# Fitting a nanobody to a heme NO-binding domain protein

A protein surface that mixes oily side chains with charged ones poses two problems at once. A binder has to cover the hydrophobic groups, and it has to offer new partners to any polar groups that it cuts off from water. The largely helical site on this target, a heme NO-binding domain-containing protein from Myxococcota, presented that mixture.

Target sequence: MRHVRGVLFVDYVRMLRSQKSVDWNKHLAPEDLPYLRMHIDPAEWYPMASFERMGNAILATVTRGELFPVQLWGRYSAAQLRAANPMLLAPNNPPETLSRFRVLRQTFFDFDALDVPLLHDDEVHIVVRYYMGTPAEEAAAYQTMGFFEGLLELAGARDVRAMFQDKSWEGDPRTLLVIRWTPPSPR

Starting nanobody: EVQLVESGGGLVKPGGSLRLSCAASGFTLSEKSMFWFRQAPGKEREFVSAILISGAIFYADSVKGRFTISRDNAKNSLYLQMNSLRAEDTAVYYCVTYVRRNGENIQYWGQGTLVTVSS

Co-folded model of the target and the binder:
Amino acid sequence: MRHVRGVLFVDYVRMLRSQKSVDWNKHLAPEDLPYLRMHIDPAEWYPMASFERMGNAILATVTRGELFPVQLWGRYSAAQLRAANPMLLAPNNPPETLSRFRVLRQTFFDFDALDVPLLHDDEVHIVVRYYMGTPAEEAAAYQTMGFFEGLLELAGARDVRAMFQDKSWEGDPRTLLVIRWTPPSPR
Amino acid sequence: EVQLVESGGGLVKPGGSLRLSCAASGFTLSEKSMFWFRQAPGKEREFVSAILISGAIFYADSVKGRFTISRDNAKNSLYLQMNSLRAEDTAVYYCVTYVRRNGENIQYWGQGTLVTVSS
């Protein structure tokens, strides 16, 4: 009964549509296939299970398990989210932008998908609570890393350095993403 | 040793075209995902286009429909055909690949080739 907002769901559907040579019947559940032909409303709720299966299908076919393209896709998703939500971005202010994201994230998932336990002028800690199942668990974490790298860069952060301090796909009790950056120059 | 050498940059008027080339050595280009990035003056490097091992092709929204990525495996070369160029396309363009090592993506960047779009 978990759901994701159409503004995120539509990115996965667009990715699937762009790969015309792939037989999606082989990678998706029957209930997922209609989404490839219908309008995806950014304001509506869609099944998180469908979102997860689409992510796994994309990982298996489009990226063939490669994580760097997934991380880059995360960066692209940040730009798409900012375009859909213009008030998200506090120009040249990474901490304020992240604070706005903390509020806005409740409109993307109807469950506790992400937490931000620490936010400083030049550092953020993010706990990832949504799991895409194996093998997509690590990929989803890298997409999340790319998303926040992209969001921080849009907000003016420089020299963004991200790492996983805890990795649930390696047996840790959680996935903890730590990101540090050089703040934008004054003005 | 992985080496990437870009060429084909230059000065062009708005609406014009250029074709960038990236000669790869030290690896087989068809066995790696390949990327074009660019960096405009005073800005961060940004993604332009990719061609993945799977054959999947991607473009940044700002270049979609105007730029075409391709590769020639016999020449071990990557290309970027740039049409309908605009002033905002002015940047140094980089050919990029990566290897995954010890859980990290280690990126290899060429030296870049300058594209200037000006009246």

All structures and binding outcomes here were predicted by computer, and none was measured. Residues are numbered sequentially along each chain, without an antibody numbering scheme. CDR1, CDR2 and CDR3 are the nanobody's binding loops.

## 1. L52E and N105F

With L52E in CDR2 and N105F in CDR3, the nanobody was expected to be a much weaker binder. Its L52 had rested against the target's V62, T63 and P69, and its N105 against the target's F68. The mutant had no reliable pose. A charge in that mostly nonpolar patch may have been costly, but the two mutations were not separated.

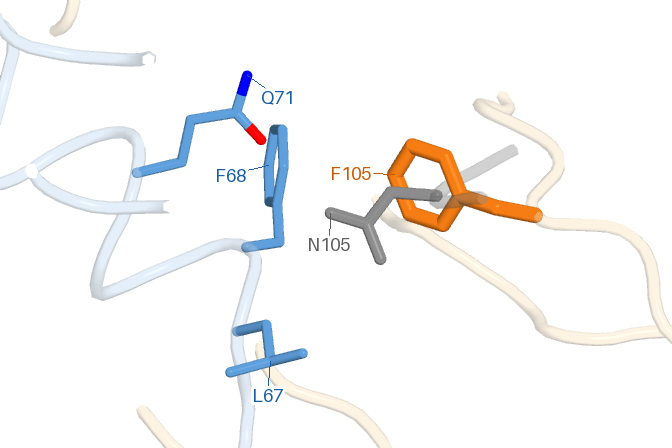
N105F overlaid on the earlier pose near target L67, F68 and Q71, with the old side chain gray, the new one orange and target residues blue. The close-ups each come from a single predicted structure, whose polar contacts are dashed; the text goes by what most predictions agree on, which may be fewer bonds.

## 2. R100K

R100K in CDR3 was expected to make a far weaker binder. The arginine had lain against the target's L67 and formed a salt bridge with its E138, whereas the lysine version could not be placed with confidence. Lysine kept the positive charge, so arginine's reach or its broad, hydrogen-bonding tip probably mattered.

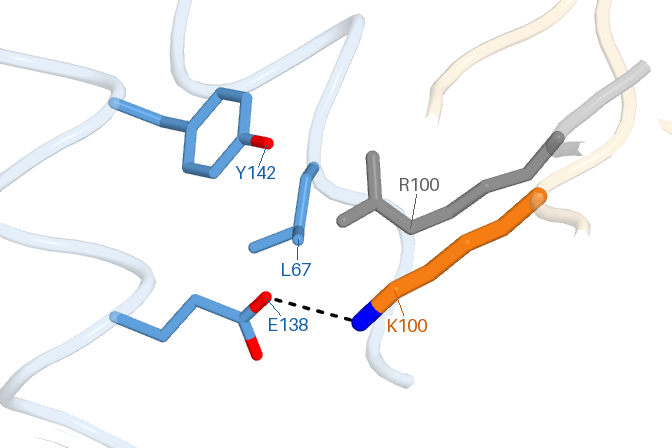
R100K beside target L67, E138 and Y142.

## 3. S54W and A56N

The CDR2 pair S54W and A56N gave what was expected to be a much weaker binder. The nanobody's S54 had hydrogen-bonded to the backbone of target V62 and leaned on target R64, while its A56 only grazed target Q19 and V62. No dependable pose emerged. Tryptophan may have been too bulky, although A56N could have contributed.

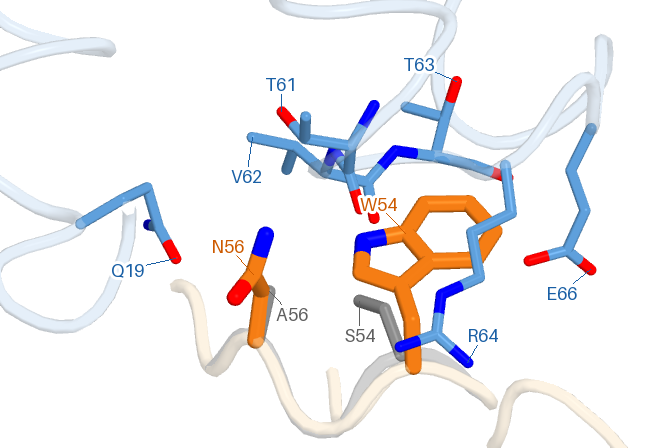
S54W and A56N overlaid on the earlier pose, near target Q19, V62, R64 and E66.

## 4. Y98F and G103F

Carrying Y98F and G103F in CDR3, this mutant was expected to be a weaker binder. Without its hydroxyl, binder residue 98 lost a hydrogen bond to target E66, and it also left P69 while staying on F68. Binder residue 103 traded a backbone hydrogen bond to target Y142 for a glancing touch on E170, and binder Q107 came off target F68. Either lost bond could have played a part.

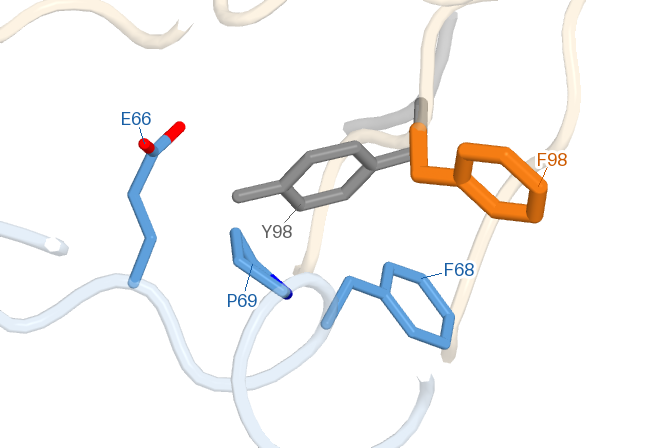
Y98F with target E66, F68 and P69.

## 5. S54N

S54N alone was expected to yield a far weaker binder. The CDR2 serine's bond to the backbone of target V62 and its contact with R64 gave way to an uncertain pose. Asparagine can form hydrogen bonds too, which suggested that this spot depended on serine's small size and exact geometry.

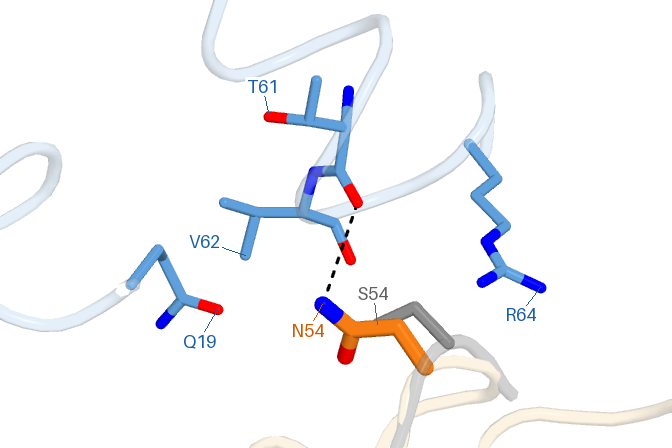
S54N among target Q19, T61, V62 and R64.

## 6. R100Y

The R100Y mutant was expected to be a much weaker binder. Tyrosine still touched target L67, but the salt bridge to E138 became a hydrogen bond. Elsewhere, binder N105 gained a hydrogen bond to target Q71, and the binder's framework residue D61 lost its bond and packing with target Y76. Taken with R100K, this implied a need for both arginine's charge and its shape.

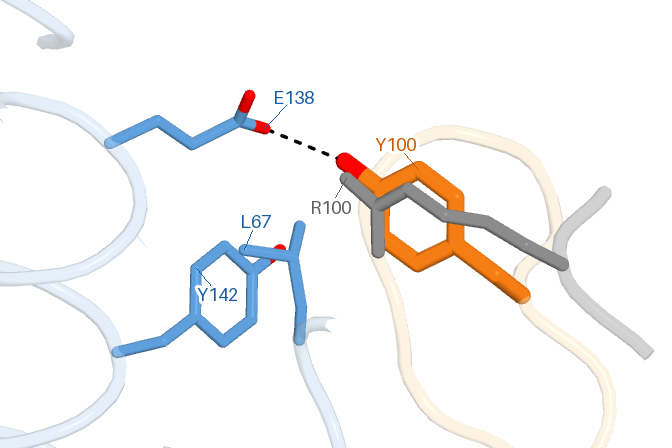
R100Y next to target L67, E138 and Y142.

## 7. Y98F and R100Y

Combining Y98F with R100Y was expected to produce a far weaker binder. This removed both the hydroxyl that bonded to target E66 and the charge that paired with target E138, and no trustworthy pose remained. R100Y had been very damaging alone, so the share due to Y98F was unclear.

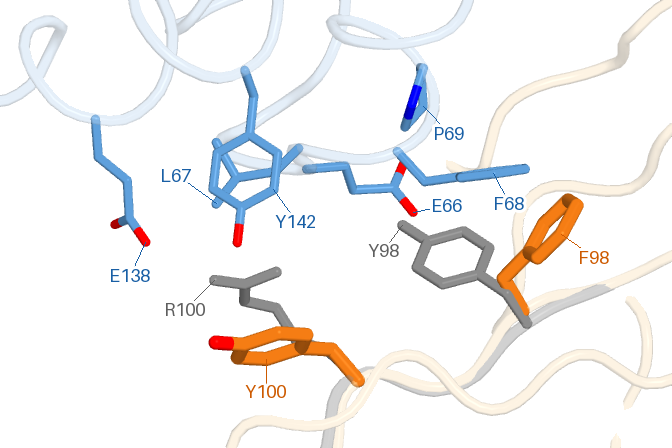
R100Y and Y98F overlaid on the earlier pose, with target E66, L67, F68 and E138.

## 8. S33R and Y98I

With S33R in CDR1 and Y98I in CDR3, a much weaker binder was expected. Both original side chains had hydrogen-bonded to target E66, and the tyrosine had also covered F68 and P69. The mutant found no convincing pose, perhaps because the glutamate's two partners were replaced together.

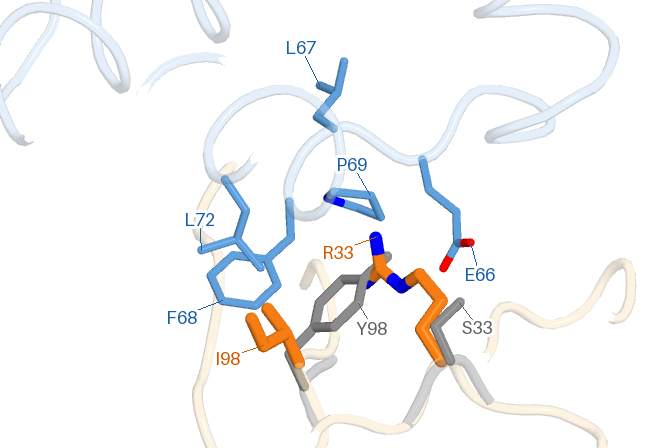
S33R and Y98I overlaid on the earlier pose, near target E66, F68, P69 and L72.

## 9. L52V and N105F

L52V with N105F was expected to make a far weaker binder. Its pose was uncertain. Valine stayed hydrophobic but may have been too short to fill leucine's place against target V62, T63 and P69. However, this mutant shared N105F with the first, so the new ring beside target F68 could equally have explained both results.

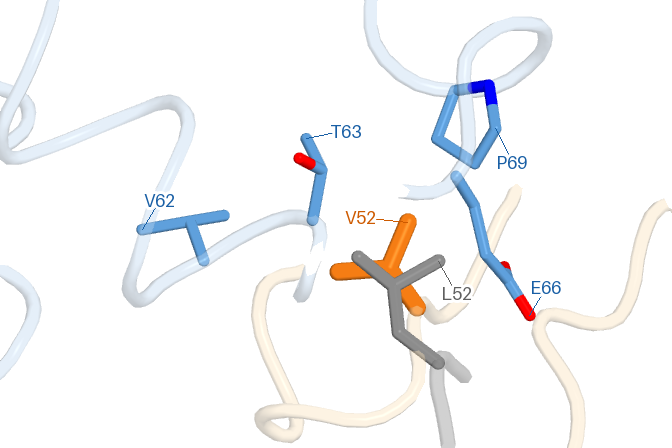
L52V with target V62, T63, E66 and P69.

## 10. F58K

After F58K in CDR2, the nanobody was expected to be a much weaker binder. The phenylalanine had sat against target M15 and V62, and the mutant could not be positioned reliably. A flexible, charged lysine was probably a poor cover for those oily side chains.

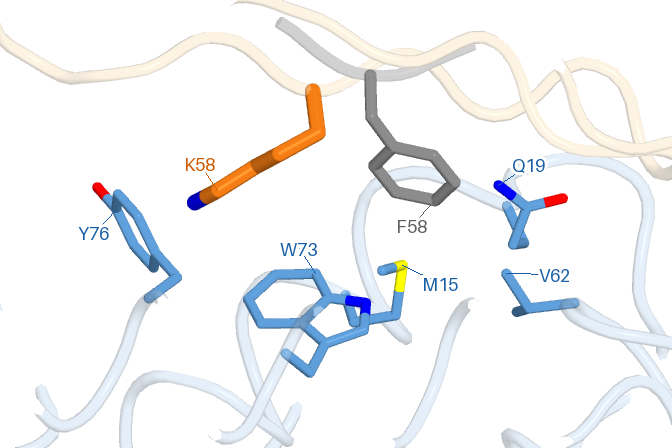
F58K near target M15, V62, W73 and Y76.

## 11. I53T

I53T in CDR2 was expected to give a stronger binder. Isoleucine had simply pressed against target E66. Threonine hydrogen-bonded to that glutamate and added a backbone hydrogen bond to target R64. It likely helped by keeping a branched shape while offering a hydroxyl to a charged neighbor. This mutant replaced the starting nanobody as the best design so far.

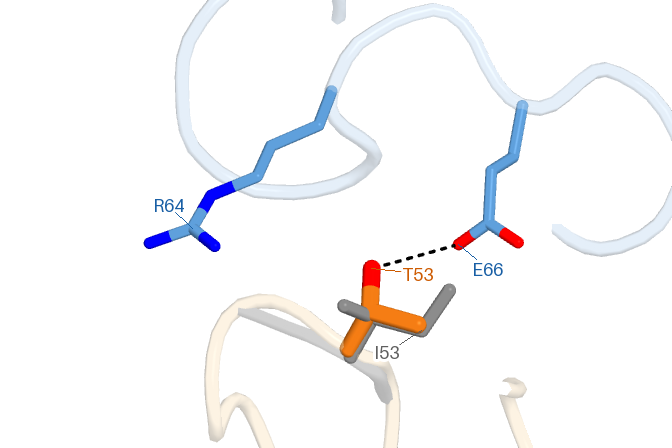
I53T beside target R64 and E66.

## 12. Q107I

Adding Q107I in CDR3 was expected to leave binding about unchanged. Isoleucine touched target F68, as glutamine had, but binder G103 lost its backbone bond to target Y142 and binder N105 slipped off F68. Those losses may have offset any gain from an oilier contact. The mutation was not kept.

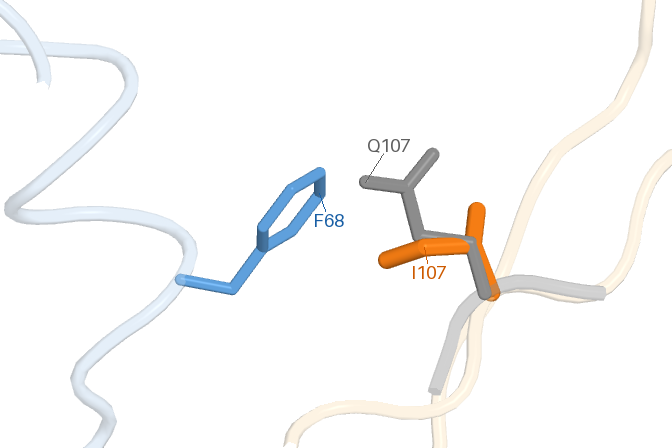
Q107I with target F68.

## 13. F35L and Y98N

The mutant with F35L in CDR1 and Y98N in CDR3 was expected to be a far weaker binder. Binder F35 had covered target F68 and L72, while binder Y98 had bonded to target E66 and lain against E66, F68 and P69. No clear pose survived, plausibly because two rings around F68 were removed at once.

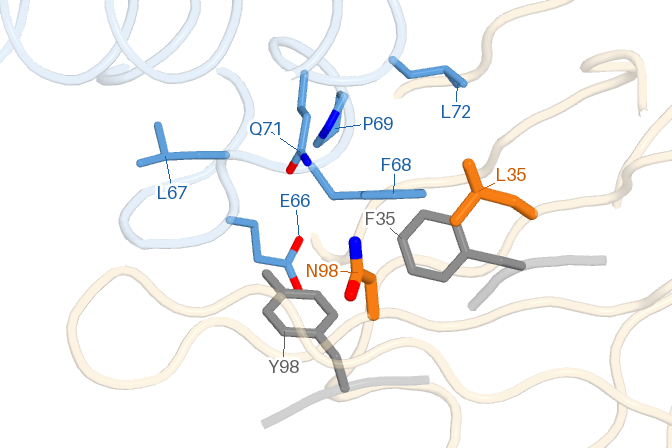
Y98N and F35L near target E66, F68, P69 and L72.

## 14. K32R and Q107L

Together, K32R in CDR1 and Q107L in CDR3 were expected to make a stronger binder. Binder residue 32 had no steady target contact before or after, and residue 107 stayed on target F68. Leucine may have fitted that ring better than glutamine or isoleucine, but the contacts did not reveal which mutation helped. Both joined I53T in the best design so far.

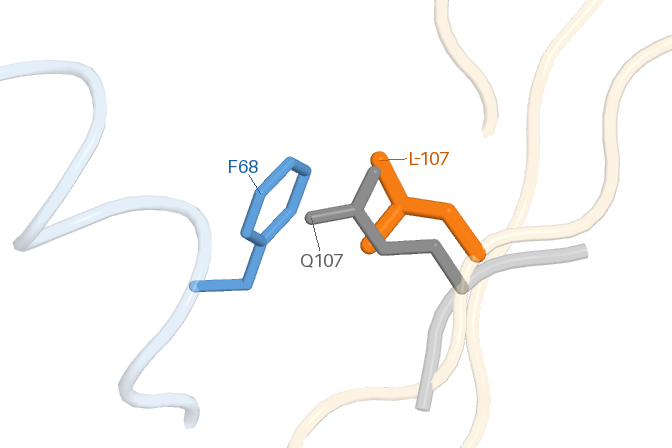
Q107L beside target F68.

## 15. N105L

With N105L in CDR3, a stronger binder was expected. Asparagine had touched only target F68, whereas leucine also reached L67 and Y142. A nonpolar side chain probably suited this cluster of a leucine and two aromatic rings better than an amide did. N105L was carried forward in the best design so far.

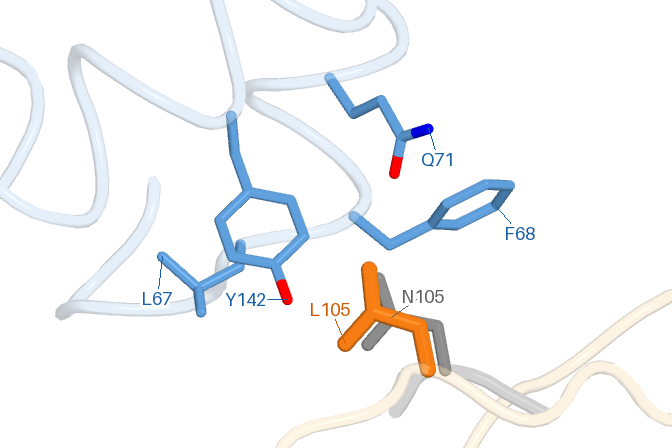
N105L among target L67, F68, Q71 and Y142.

## 16. F58Y and L105W

F58Y paired with L105W was expected to be a much weaker binder. One mutation added a hydroxyl to the ring that had met target M15 and V62, and the other put a large double ring where leucine had met L67, F68 and Y142. The pose became unreliable, and either misplaced polarity or crowding could have been responsible.

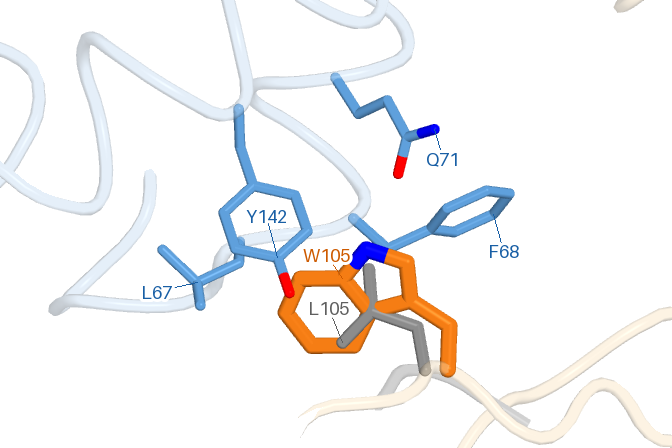
L105W overlaid on the earlier pose, with target L67, F68, Q71 and Y142.

## 17. Y98L

Y98L on its own was expected to give a far weaker binder. Tyrosine had supplied a hydrogen bond to target E66 and a flat surface against E66, F68 and P69, and the leucine version had no well-defined pose. Hydrophobicity alone apparently could not replace a ring tipped with a hydroxyl.

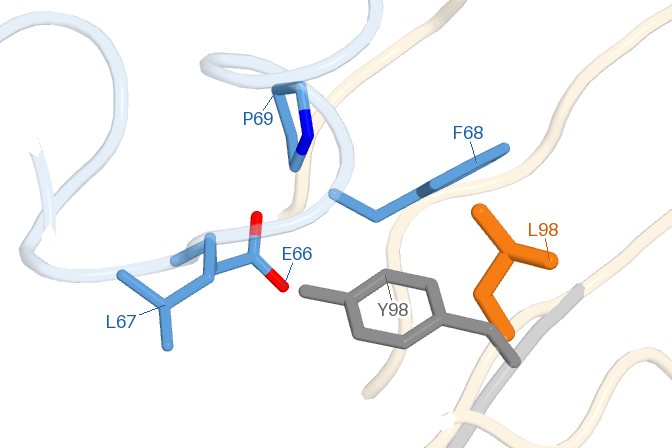
Y98L next to target E66, L67, F68 and P69.

## 18. L107A

The L107A mutant was expected to be a much weaker binder. Alanine lost the contact with target F68 and made no other steady one, while binder D61 lost its bond and packing with target Y76. Glutamine, isoleucine and leucine had all reached F68, so alanine was probably too short.

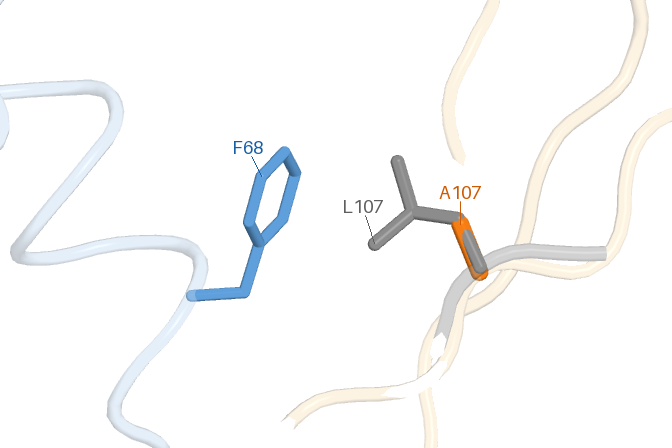
L107A with target F68.

## What this target wants from a binder

The best design overall carried K32R, I53T, N105L and Q107L. It had a confidently predicted interface and was expected to be a much stronger binder than the starting nanobody.

Final sequence: EVQLVESGGGLVKPGGSLRLSCAASGFTLSERSMFWFRQAPGKEREFVSAILTSGAIFYADSVKGRFTISRDNAKNSLYLQMNSLRAEDTAVYYCVTYVRRNGELILYWGQGTLVTVSS

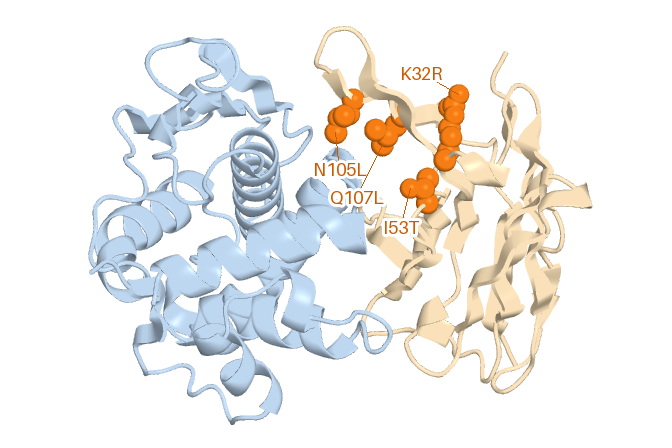
The final complex, with the target pale blue, the binder pale orange and side chains that differ from the start as orange spheres.

The predictions favored a hydrophobic collar around the target's F68, built from the binder's F35, F37, Y98, L105 and L107. Leucine suited position 105, and position 107 needed enough length to reach the ring. Nearby, binder F35, F37 and F47 covered target L72, while binder L52 and F58 covered the patch around target V62.

They also favored closely matched polar partners: binder S33 and Y98 for target E66, a small serine at 54 for the backbone of target V62, arginine at 100 for target E138, and binder D61 for target Y76. Threonine was preferred to isoleucine at 53, although its hydrogen bonds were not among the final design's contacts.

The predictions argued against lysine at binder position 58, alanine at 107 and leucine at 98, and even against mild-looking swaps such as R100K and S54N. Large rings at 105 and replacements at 52 also fared poorly, but only ever alongside another mutation, so those warnings were less certain.